# A nanobody on the helix and strand of a YlxR-domain protein: design review

## The starting design and how it sits

The target was a YlxR domain-containing protein from Thermodesulfobacteriota, and the binder was a nanobody of 122 residues. All the structures and changes in binding described here are a computational model's predictions, and none was observed in an experiment.

Target sequence: MSKQIHRPQRSCVACRRSADQDELIRYVVAPDGRLVVDYQHKLPGRGAYTCFNRECITRAVQRRAFVRSMKNAQIDVDIESLIGELRQQVEIRILNLIGMARKAGLVASGSQMVLATLKKPAEIAMVLLSSDVTQNVGSKVRQQTARACIPLIECFDKATLGRALGLSERSVMAVTKSPLAQTLNHELQRYRDVMGEF

Starting nanobody: QVQLQESGGGLVQAGGSLRLSCAASGNIARANSVGWYRQAPGKEREFVAGIANLGFTNYADSVKGRFTISRDNAKNTVYLQMNSLKPEDTAVYYCAVRYTISLYGRSEYDYWGQGTQVTVSS

A model of the two together, with the target as the first chain:
Amino acid sequence: MSKQIHRPQRSCVACRRSADQDELIRYVVAPDGRLVVDYQHKLPGRGAYTCFNRECITRAVQRRAFVRSMKNAQIDVDIESLIGELRQQVEIRILNLIGMARKAGLVASGSQMVLATLKKPAEIAMVLLSSDVTQNVGSKVRQQTARACIPLIECFDKATLGRALGLSERSVMAVTKSPLAQTLNHELQRYRDVMGEF
Amino acid sequence: QVQLQESGGGLVQAGGSLRLSCAASGNIARANSVGWYRQAPGKEREFVAGIANLGFTNYADSVKGRFTISRDNAKNTVYLQMNSLKPEDTAVYYCAVRYTISLYGRSEYDYWGQGTQVTVSS
Repeated sequence: MSKQIHRPQRSCVACRRSADQDELIRYVVAPDGRLVVDYQHKLPGRGAYTCFNRECITRAVQRRAFVRSMKNAQIDVDIESLIGELRQQVEIRILNLIGMARKAGLVASGSQMVLATLKKPAEIAMVLLSSDVTQNVGSKVRQQTARACIPLIECFDKATLGRALGLSERSVMAVTKSPLAQTLNHELQRYRDVMGEF
Repeated sequence: QVQLQESGGGLVQAGGSLRLSCAASGNIARANSVGWYRQAPGKEREFVAGIANLGFTNYADSVKGRFTISRDNAKNTVYLQMNSLKPEDTAVYYCAVRYTISLYGRSEYDYWGQGTQVTVSS
């Protein structure tokens, strides 16, 4: 008898695509009547769900799909407010994962260290580069990662990256291949799918 | 470092199909995104289709429902299946790969192919 894995299935209220609920964005109504994002699926109450993309979120608001799904005519929600709330929750998750990667010994940081690490590109999952990196360092890192076919993600500023690592400002870091790096990559790509250009 | 070579273009009648291939010399499985662009004479190069690291796809409105992007990481190749072709799809088609993305803005593609001509006759 094959094992039947039962995972709660939910449908996106905008496009009706069915998926495991942990693959969708969850929303709940707070006690004050506001619709709030529950990215980590921790809040009590009836949930509504959308796909992780701006089109489905926008459509759900425009067509009042949350009102119908949650049977609550008092729901009045702003698209940009939901997107901003989602952005913040995903960013917190990403920064926590960066900290965990540091604690697990999976991070090399600083330009000289990262460039040296790029000499063994097969072990590197990705490189993160701050938005405020100097042009000289940024150019070298972009060139080396592209040559080595290593994913490079420009994100945060150097103060934020340093804080996530428990260090002073860092403009660049490399993450070693690992299950944690896979989780981090997943969250970064989700962020881009909602907030950024494809 | 990475070289991209398109193939599969040609002349086809309206309503027909073509499948474009893009073979890469570098590891495209690790790329943040791979995409197809096209350029008609006298026009700017325009986005056609893209496939991201986790498999999410995006299409220009003009090709949605007719074109499908896919990739085969074992063969290090990206495909564009083009169905229900129209004369306005006539263009040189380019594949492109980027290993750099930005969470806050646009990112440029690192490598481009030389292009393959697709001509759709009425």

Both chains are numbered sequentially as shown, not by an antibody scheme.

The starting nanobody lay across three features of the target: an exposed strand (Leu152 to Cys155), a late helix (Asn185 to Met195) and the short tail after it, ending in Phe198. CDR3 did most of the work. The binder's Tyr99, Ile101 and Leu103 paired backbone to backbone with the strand, at the target's Leu152 and Glu154. Leu103 also pressed into a mostly nonpolar patch formed by Ile153, Cys155, Leu188 and Tyr191. From CDR2, the binder's Asn53 and Leu54 met the helix at Asn185, His186 and Gln189, while Ala52 and Asn58 touched Phe198. From CDR1, Asn32 hydrogen-bonded to Gln189 and to the backbone of Leu152. Arg30, also in CDR1, sat near the target's Lys177, a charge of the same sign.

## CDR3 on the strand, and the tip of CDR1

Round 1 tried Y99K + L103I on the starting design. Predicted affinity decreased sharply, so the starting design stayed the running best. Tyr99 had rested its ring on the target's Cys149 and Ile150, and Leu103 had filled the patch around Ile153 and Leu188. With both mutations in place, the model could not settle on a placement. Lysine swaps an aromatic ring for a flexible charged chain, which may suit Ile150 poorly, but the pair does not show which mutation did the harm.

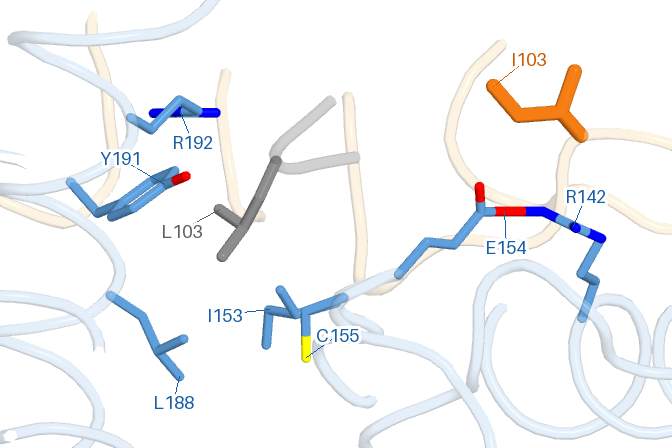
L103I in the binder, with the old side chain in gray, the new one in orange and target residues including Ile153, Leu188 and Tyr191 in blue; the variant is laid onto the earlier pose. Only one of the repeated predictions is pictured each time, with dashes for its possible hydrogen bonds; the description keeps to bonds found in a majority of the models.

Round 2 tested Y99W alone. It was less likely to bind, by the model, and was not kept. The larger tryptophan ring still covered the target's Cys149 and Ile150, reached Pro151 as well, and kept the backbone pairing with Leu152. Elsewhere, the binder's Phe56 gained contact with Phe198, but Asn53 lost its hydrogen bond to Asn185. That lost bond may be part of the cost; the contacts at position 99 itself do not explain the result.

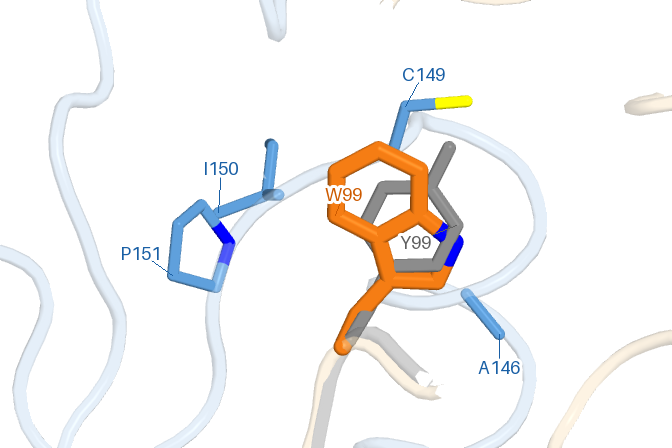
Y99W in the binder, beside the target's Ala146, Cys149, Ile150 and Pro151.

Round 3 combined R30T + L103I. Predicted binding was stronger, and this design became the running best. Arg30 had hydrogen-bonded to the backbone of Ile124 and packed on Ile150 and Pro151, all while close to Lys177. Thr30 instead made a side-chain hydrogen bond to the backbone of Cys149. Ile103 kept the backbone pairing with Glu154 and packed on Cys155, Phe156 and Tyr191, giving up Ile153, Leu188 and Arg192. Removing a positive charge from the neighborhood of Lys177 probably helped, though the share due to L103I was not isolated.

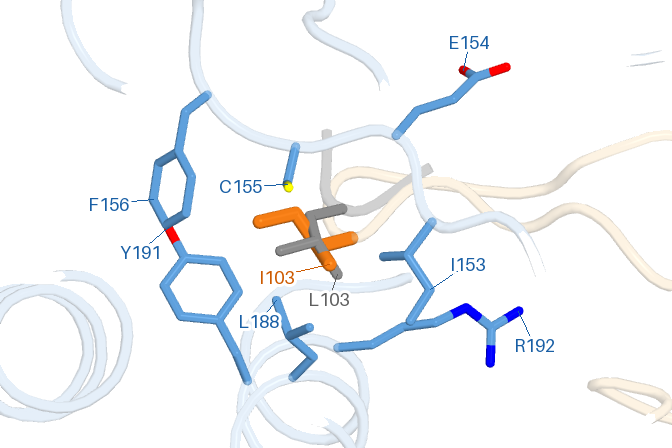
L103I in the binder, beside target residues including Glu154, Cys155, Phe156 and Tyr191.

## Asn32, Tyr104 and Asn53

Round 4 placed N32L + Y104L on the running best. By the model, the result was much less likely to bind, and it was dropped. Asn32 had used its side chain to hydrogen-bond to the target's Gln189 and to the backbone of Leu152; Tyr104 had packed on Cys155 and Phe156 and hydrogen-bonded to the backbone of Phe156. No reliable placement emerged for the variant. Leucine cannot make any of those side-chain hydrogen bonds, a likely reason for the loss, but the two positions cannot be judged separately.

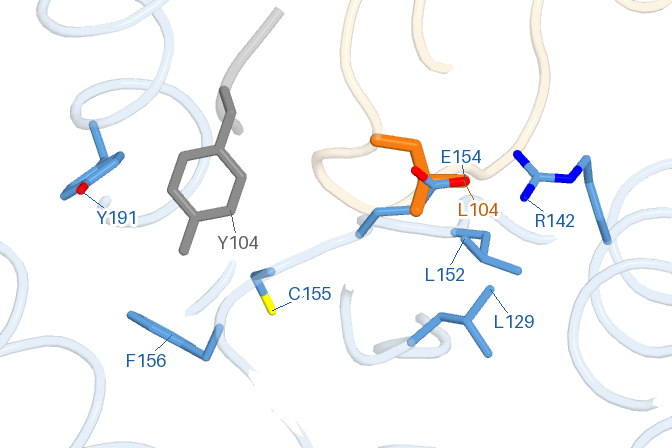
Y104L in the binder, laid onto the earlier pose, beside target residues including Cys155, Phe156 and Tyr191.

Round 5 changed one residue, Y104F. Predicted affinity decreased, and the running best stood. The phenylalanine ring still packed on Cys155 and Phe156 and added contacts with Ser131 and Glu154, while the binder's Ser102 regained contact with Glu154. What disappeared was the hydrogen bond to the backbone of Phe156. Phenylalanine is tyrosine without the hydroxyl, so the missing bond is the likeliest cause.

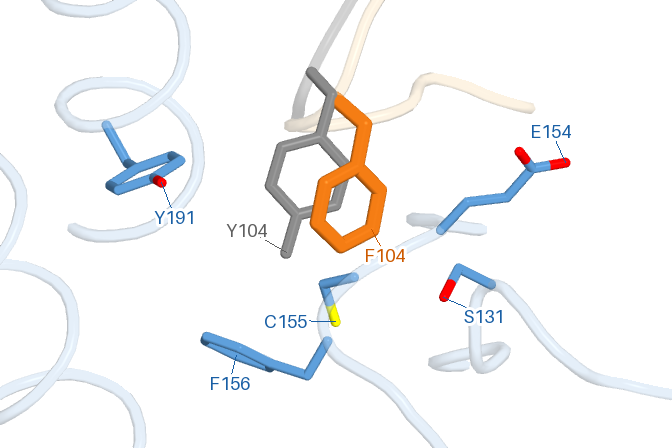
Y104F in the binder, beside the target's Ser131, Glu154, Cys155, Phe156 and Tyr191.

Round 6 joined N53L + Y104W. Predicted binding was far weaker, and neither mutation was carried forward. In the running best, Asn53 hydrogen-bonded to the target's Asn185 and packed on Gln189, and Tyr104 held its place against Cys155 and Phe156. The model gave no dependable pose for the pair. Leucine offers the polar Asn185 nothing to hydrogen-bond with, which may have contributed, but the effect of tryptophan at 104 remains tangled with it.

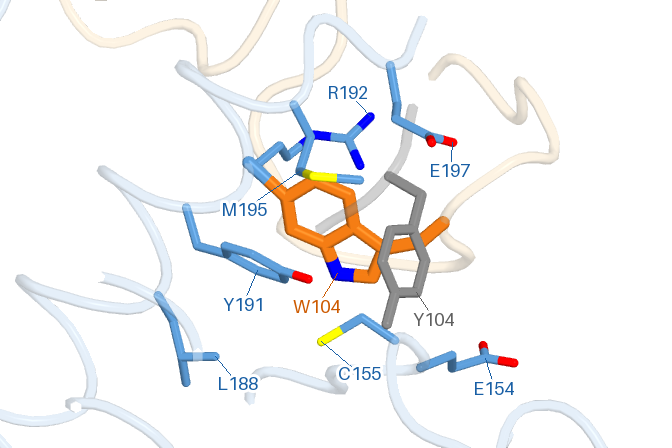
Y104W in the binder, beside target residues including Cys155, Tyr191, Arg192 and Met195.

## CDR2 and CDR1 against the helix

Round 7 isolated position 53 with N53T. The design was less likely to bind, by the model, and was set aside. Threonine made only glancing contact with the target's Asn185 and Gln189, where asparagine had bonded to one and packed on the other. Threonine is polar but smaller, so it may simply have lacked the reach.

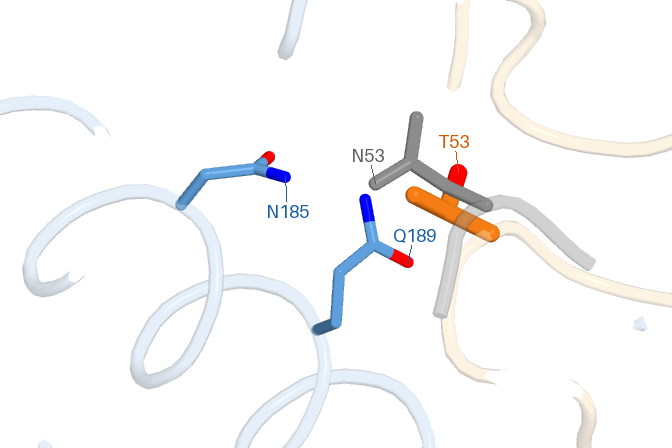
N53T in the binder, beside the target's Asn185 and Gln189.

Round 8 paired L54M + I103H. Predicted affinity fell steeply, leaving the running best in place. Leu54 had packed on the target's His186 and Gln189, and Ile103 on Cys155, Phe156 and Tyr191. The variant's pose was too uncertain to read new contacts from. Histidine is more polar than isoleucine and may fit that largely nonpolar patch less well; methionine's part is unknown.

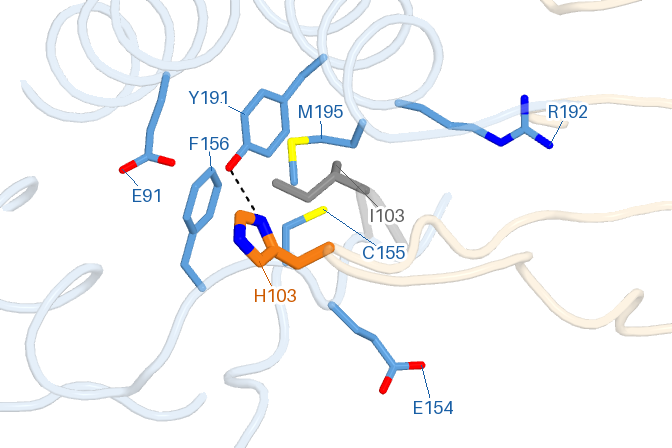
I103H in the binder, beside target residues including Cys155, Phe156, Tyr191 and Arg192.

Round 9 tried T30F + N53Q. This pair was much less likely to bind, by the model, and was not kept. Phenylalanine cannot supply the side-chain hydrogen bond that Thr30 made to the backbone of Cys149. Glutamine keeps asparagine's amide but on a longer chain, so it may not have fitted between Asn185 and Gln189. With no trustworthy pose, neither suggestion could be checked or the blame divided.

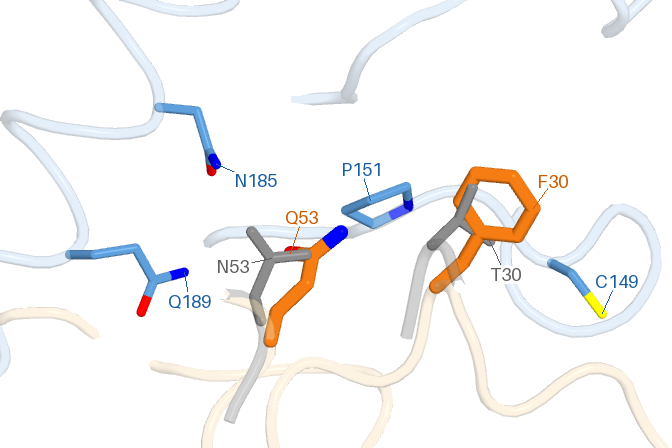
T30F + N53Q in the binder, beside the target's Cys149, Pro151, Asn185 and Gln189.

## The core and base of CDR3

Round 10 tested I101E + I103W. Predicted binding was far weaker, and the running best was retained. Here the model did place the binder, but in a different pose. Ile101 had paired with the backbones of Leu152 and Glu154 and packed on Ile153 and Arg192; Glu101 kept only a hydrogen bond from its own backbone to Arg192. Trp103 packed on Pro151, Ile153, Leu188, Gln189 and Arg192, and its backbone paired with Leu152 instead of Glu154. Putting an acid where a nonpolar side chain had met Ile153 may have unsettled the arrangement, though the bulky tryptophan could equally have done so.

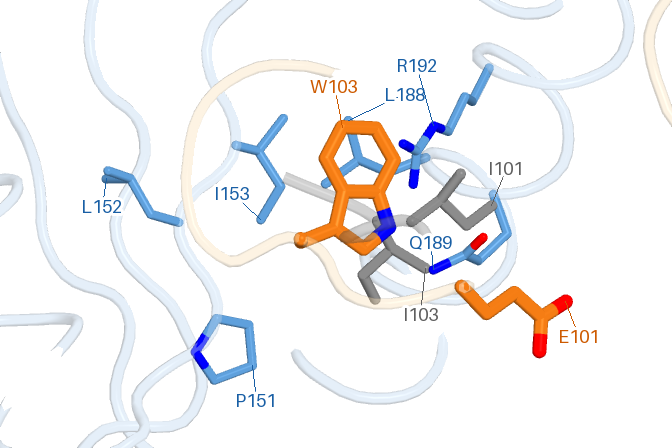
I101E + I103W in the binder, with the old binder laid onto the new pose, beside target residues including Leu152, Ile153 and Arg192.

Round 11 combined Y99T + D110E. Predicted affinity dropped by a large margin, and the pair was discarded. In the running best, Tyr99 packed on the target's Ala146, Cys149 and Ile150, and Asp110 packed on Ala146. The model found no firm placement for the variant. Threonine has no aromatic ring to cover those residues, a plausible reason for the loss, while the longer acid at 110 was never tested apart.

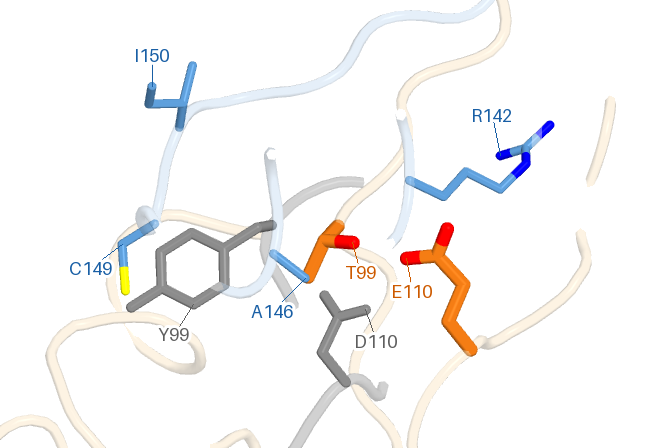
Y99T + D110E in the binder, beside the target's Arg142, Ala146, Cys149 and Ile150.

Round 12 returned to position 53 with N53I. The design was less likely to bind, by the model, and the running best did not change. Isoleucine still packed on the target's Gln189 but lost the hydrogen bond to Asn185. Its side chain has no hydrogen-bonding group, which probably explains the decrease.

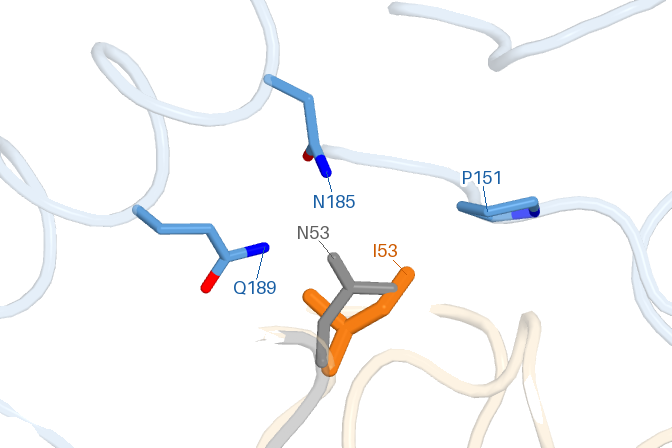
N53I in the binder, beside the target's Pro151, Asn185 and Gln189.

Round 13 put N27L + Y111L together. Predicted binding was far weaker, so both were left out. Asn27 had made only slight contact with the target's Cys149, whereas Tyr111 had packed on Ala146 and hydrogen-bonded to its backbone. The variant had no well-defined pose. Leucine at 111 cannot make that side-chain bond, which makes Y111L the likelier source of harm, but not a proven one.

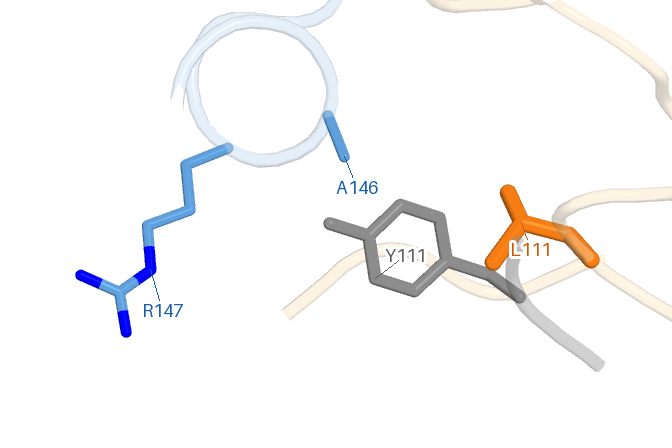
Y111L in the binder, beside the target's Ala146 and Arg147.

Round 14 tried Y99F + S102F. By the model, it was much less likely to bind, and the running best remained. Tyr99 had covered Ala146, Cys149 and Ile150, while Ser102 had only brushed Glu154 and Arg192. The pose was again unresolved. Since phenylalanine keeps the ring at 99, the old contacts do not explain so large a loss, and the bulk added at 102 is only one possibility.

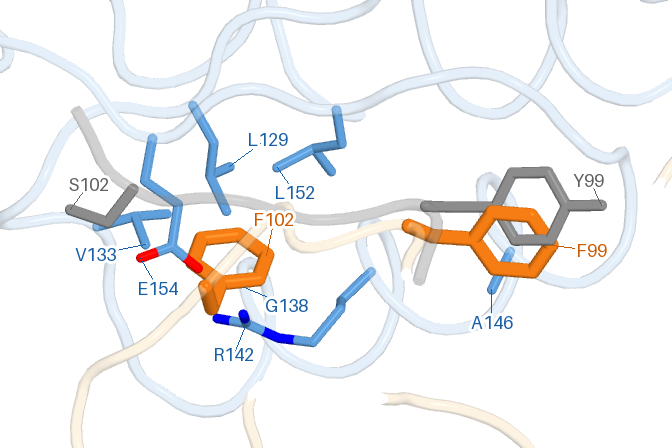
Y99F + S102F in the binder, laid onto the earlier pose, beside target residues including Arg142, Ala146, Leu152 and Glu154.

## The Arg192 and Phe198 side

Round 15 made one mutation, S33D. Predicted affinity increased, and the design became the new running best. Ser33, in CDR1, had no lasting contact with the target. Asp33 formed a salt bridge with Arg192 and packed on Phe198. Nearby, the binder's Ile103 gained Leu188 and lost Phe156. An acid facing a previously unpaired arginine is the simplest explanation.

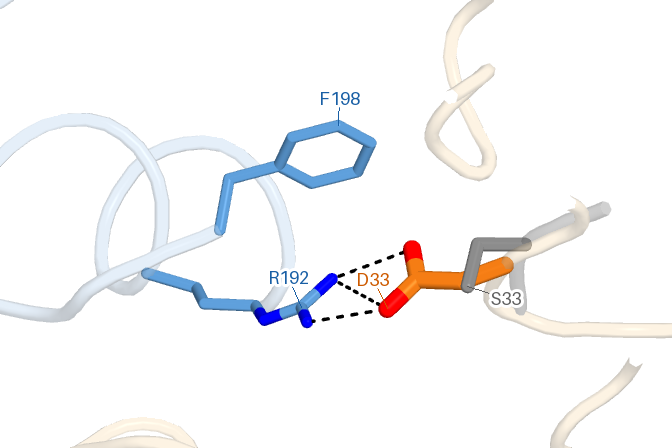
S33D in the binder, beside the target's Arg192 and Phe198.

Round 16 tested G50P + N58D, both in CDR2. Predicted binding was weaker, and the running best was unchanged. Gly50 had touched Phe198 lightly and Asn58 had packed on it; neither replacement held any steady contact with the target. Ile103 regained Phe156, evidently without making up the difference. Losing hold of Phe198 probably mattered, but the two mutations were not separated.

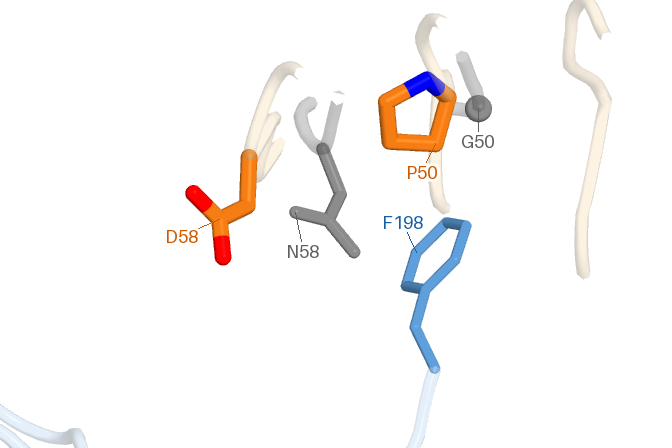
G50P + N58D in the binder, beside the target's Phe198.

Round 17 brought in I51L + S102L. The design was more likely to bind, by the model, and replaced the running best. Leu51 touched Phe198 as lightly as Ile51 had, and Leu102 packed on Glu154 as Ser102 had. Around them, Leu54 gained Arg190, and Ile103 gained Ile153 and Arg192 but lost Leu188. Tyr104 let go of Cys155 and the backbone of Phe156. With contacts both gained and lost, the cause is unclear, as is each mutation's share.

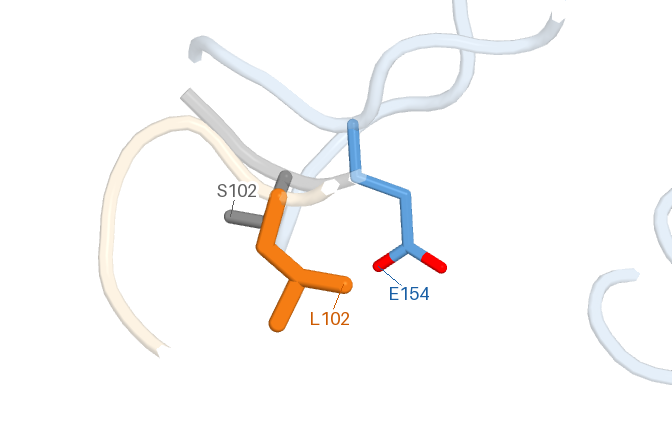
S102L in the binder, beside the target's Glu154.

## The best design and what this target wants

The best design overall was the one from round 17, carrying R30T, S33D, I51L, S102L and L103I. The model predicted it to be far more likely to bind than the starting nanobody.

Final nanobody: QVQLQESGGGLVQAGGSLRLSCAASGNIATANDVGWYRQAPGKEREFVAGLANLGFTNYADSVKGRFTISRDNAKNTVYLQMNSLKPEDTAVYYCAVRYTILIYGRSEYDYWGQGTQVTVSS

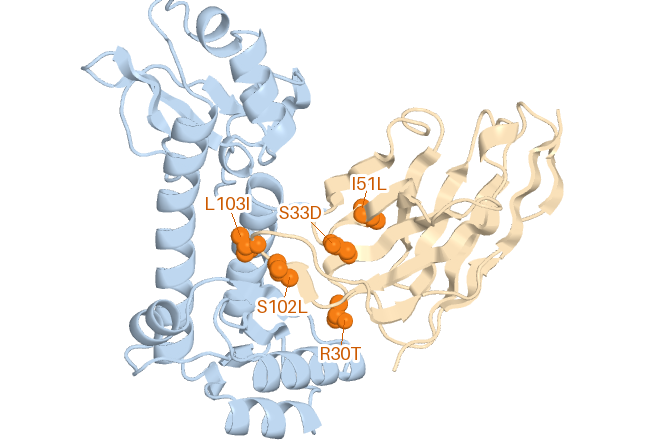
The whole final complex, with the target in pale blue, the binder in pale orange and the side chains that differ from the start as orange spheres.

The predictions favor a CDR3 that pairs with the target's strand at Leu152 and Glu154 through residues 99, 101 and 103. Position 99 favored tyrosine over tryptophan, the one replacement tested alone; lysine, threonine and phenylalanine appeared only in losing pairs. Position 103 accepted isoleucine in an improved design, while histidine and tryptophan came only with large losses. An acid at 101 is a risk, though it was tested only beside tryptophan at 103.

Position 104 favored tyrosine, and its hydroxyl seems to matter: in the final model it hydrogen-bonded to Arg87 and Tyr191 rather than to Phe156. Tyrosine at 111 is worth keeping for its bond to the backbone of Ala146, although only a pair tested it.

Facing the helix, position 53 favored asparagine. Threonine and isoleucine each weakened predicted binding alone, so both polarity and size appear to count. Asparagine at 32 also seems worth keeping for its two hydrogen bonds, with less certainty.

The clearest single gain was an acid at 33 against Arg192. A small polar residue at 30 is a reasonable choice, and a positive charge there, close to Lys177, is best avoided. Contact with Phe198 through position 58 looks useful. Leucine at 102 came with a gain and phenylalanine with a large loss, but always beside another mutation, so single changes at 102, 51 and 103 would teach the most next.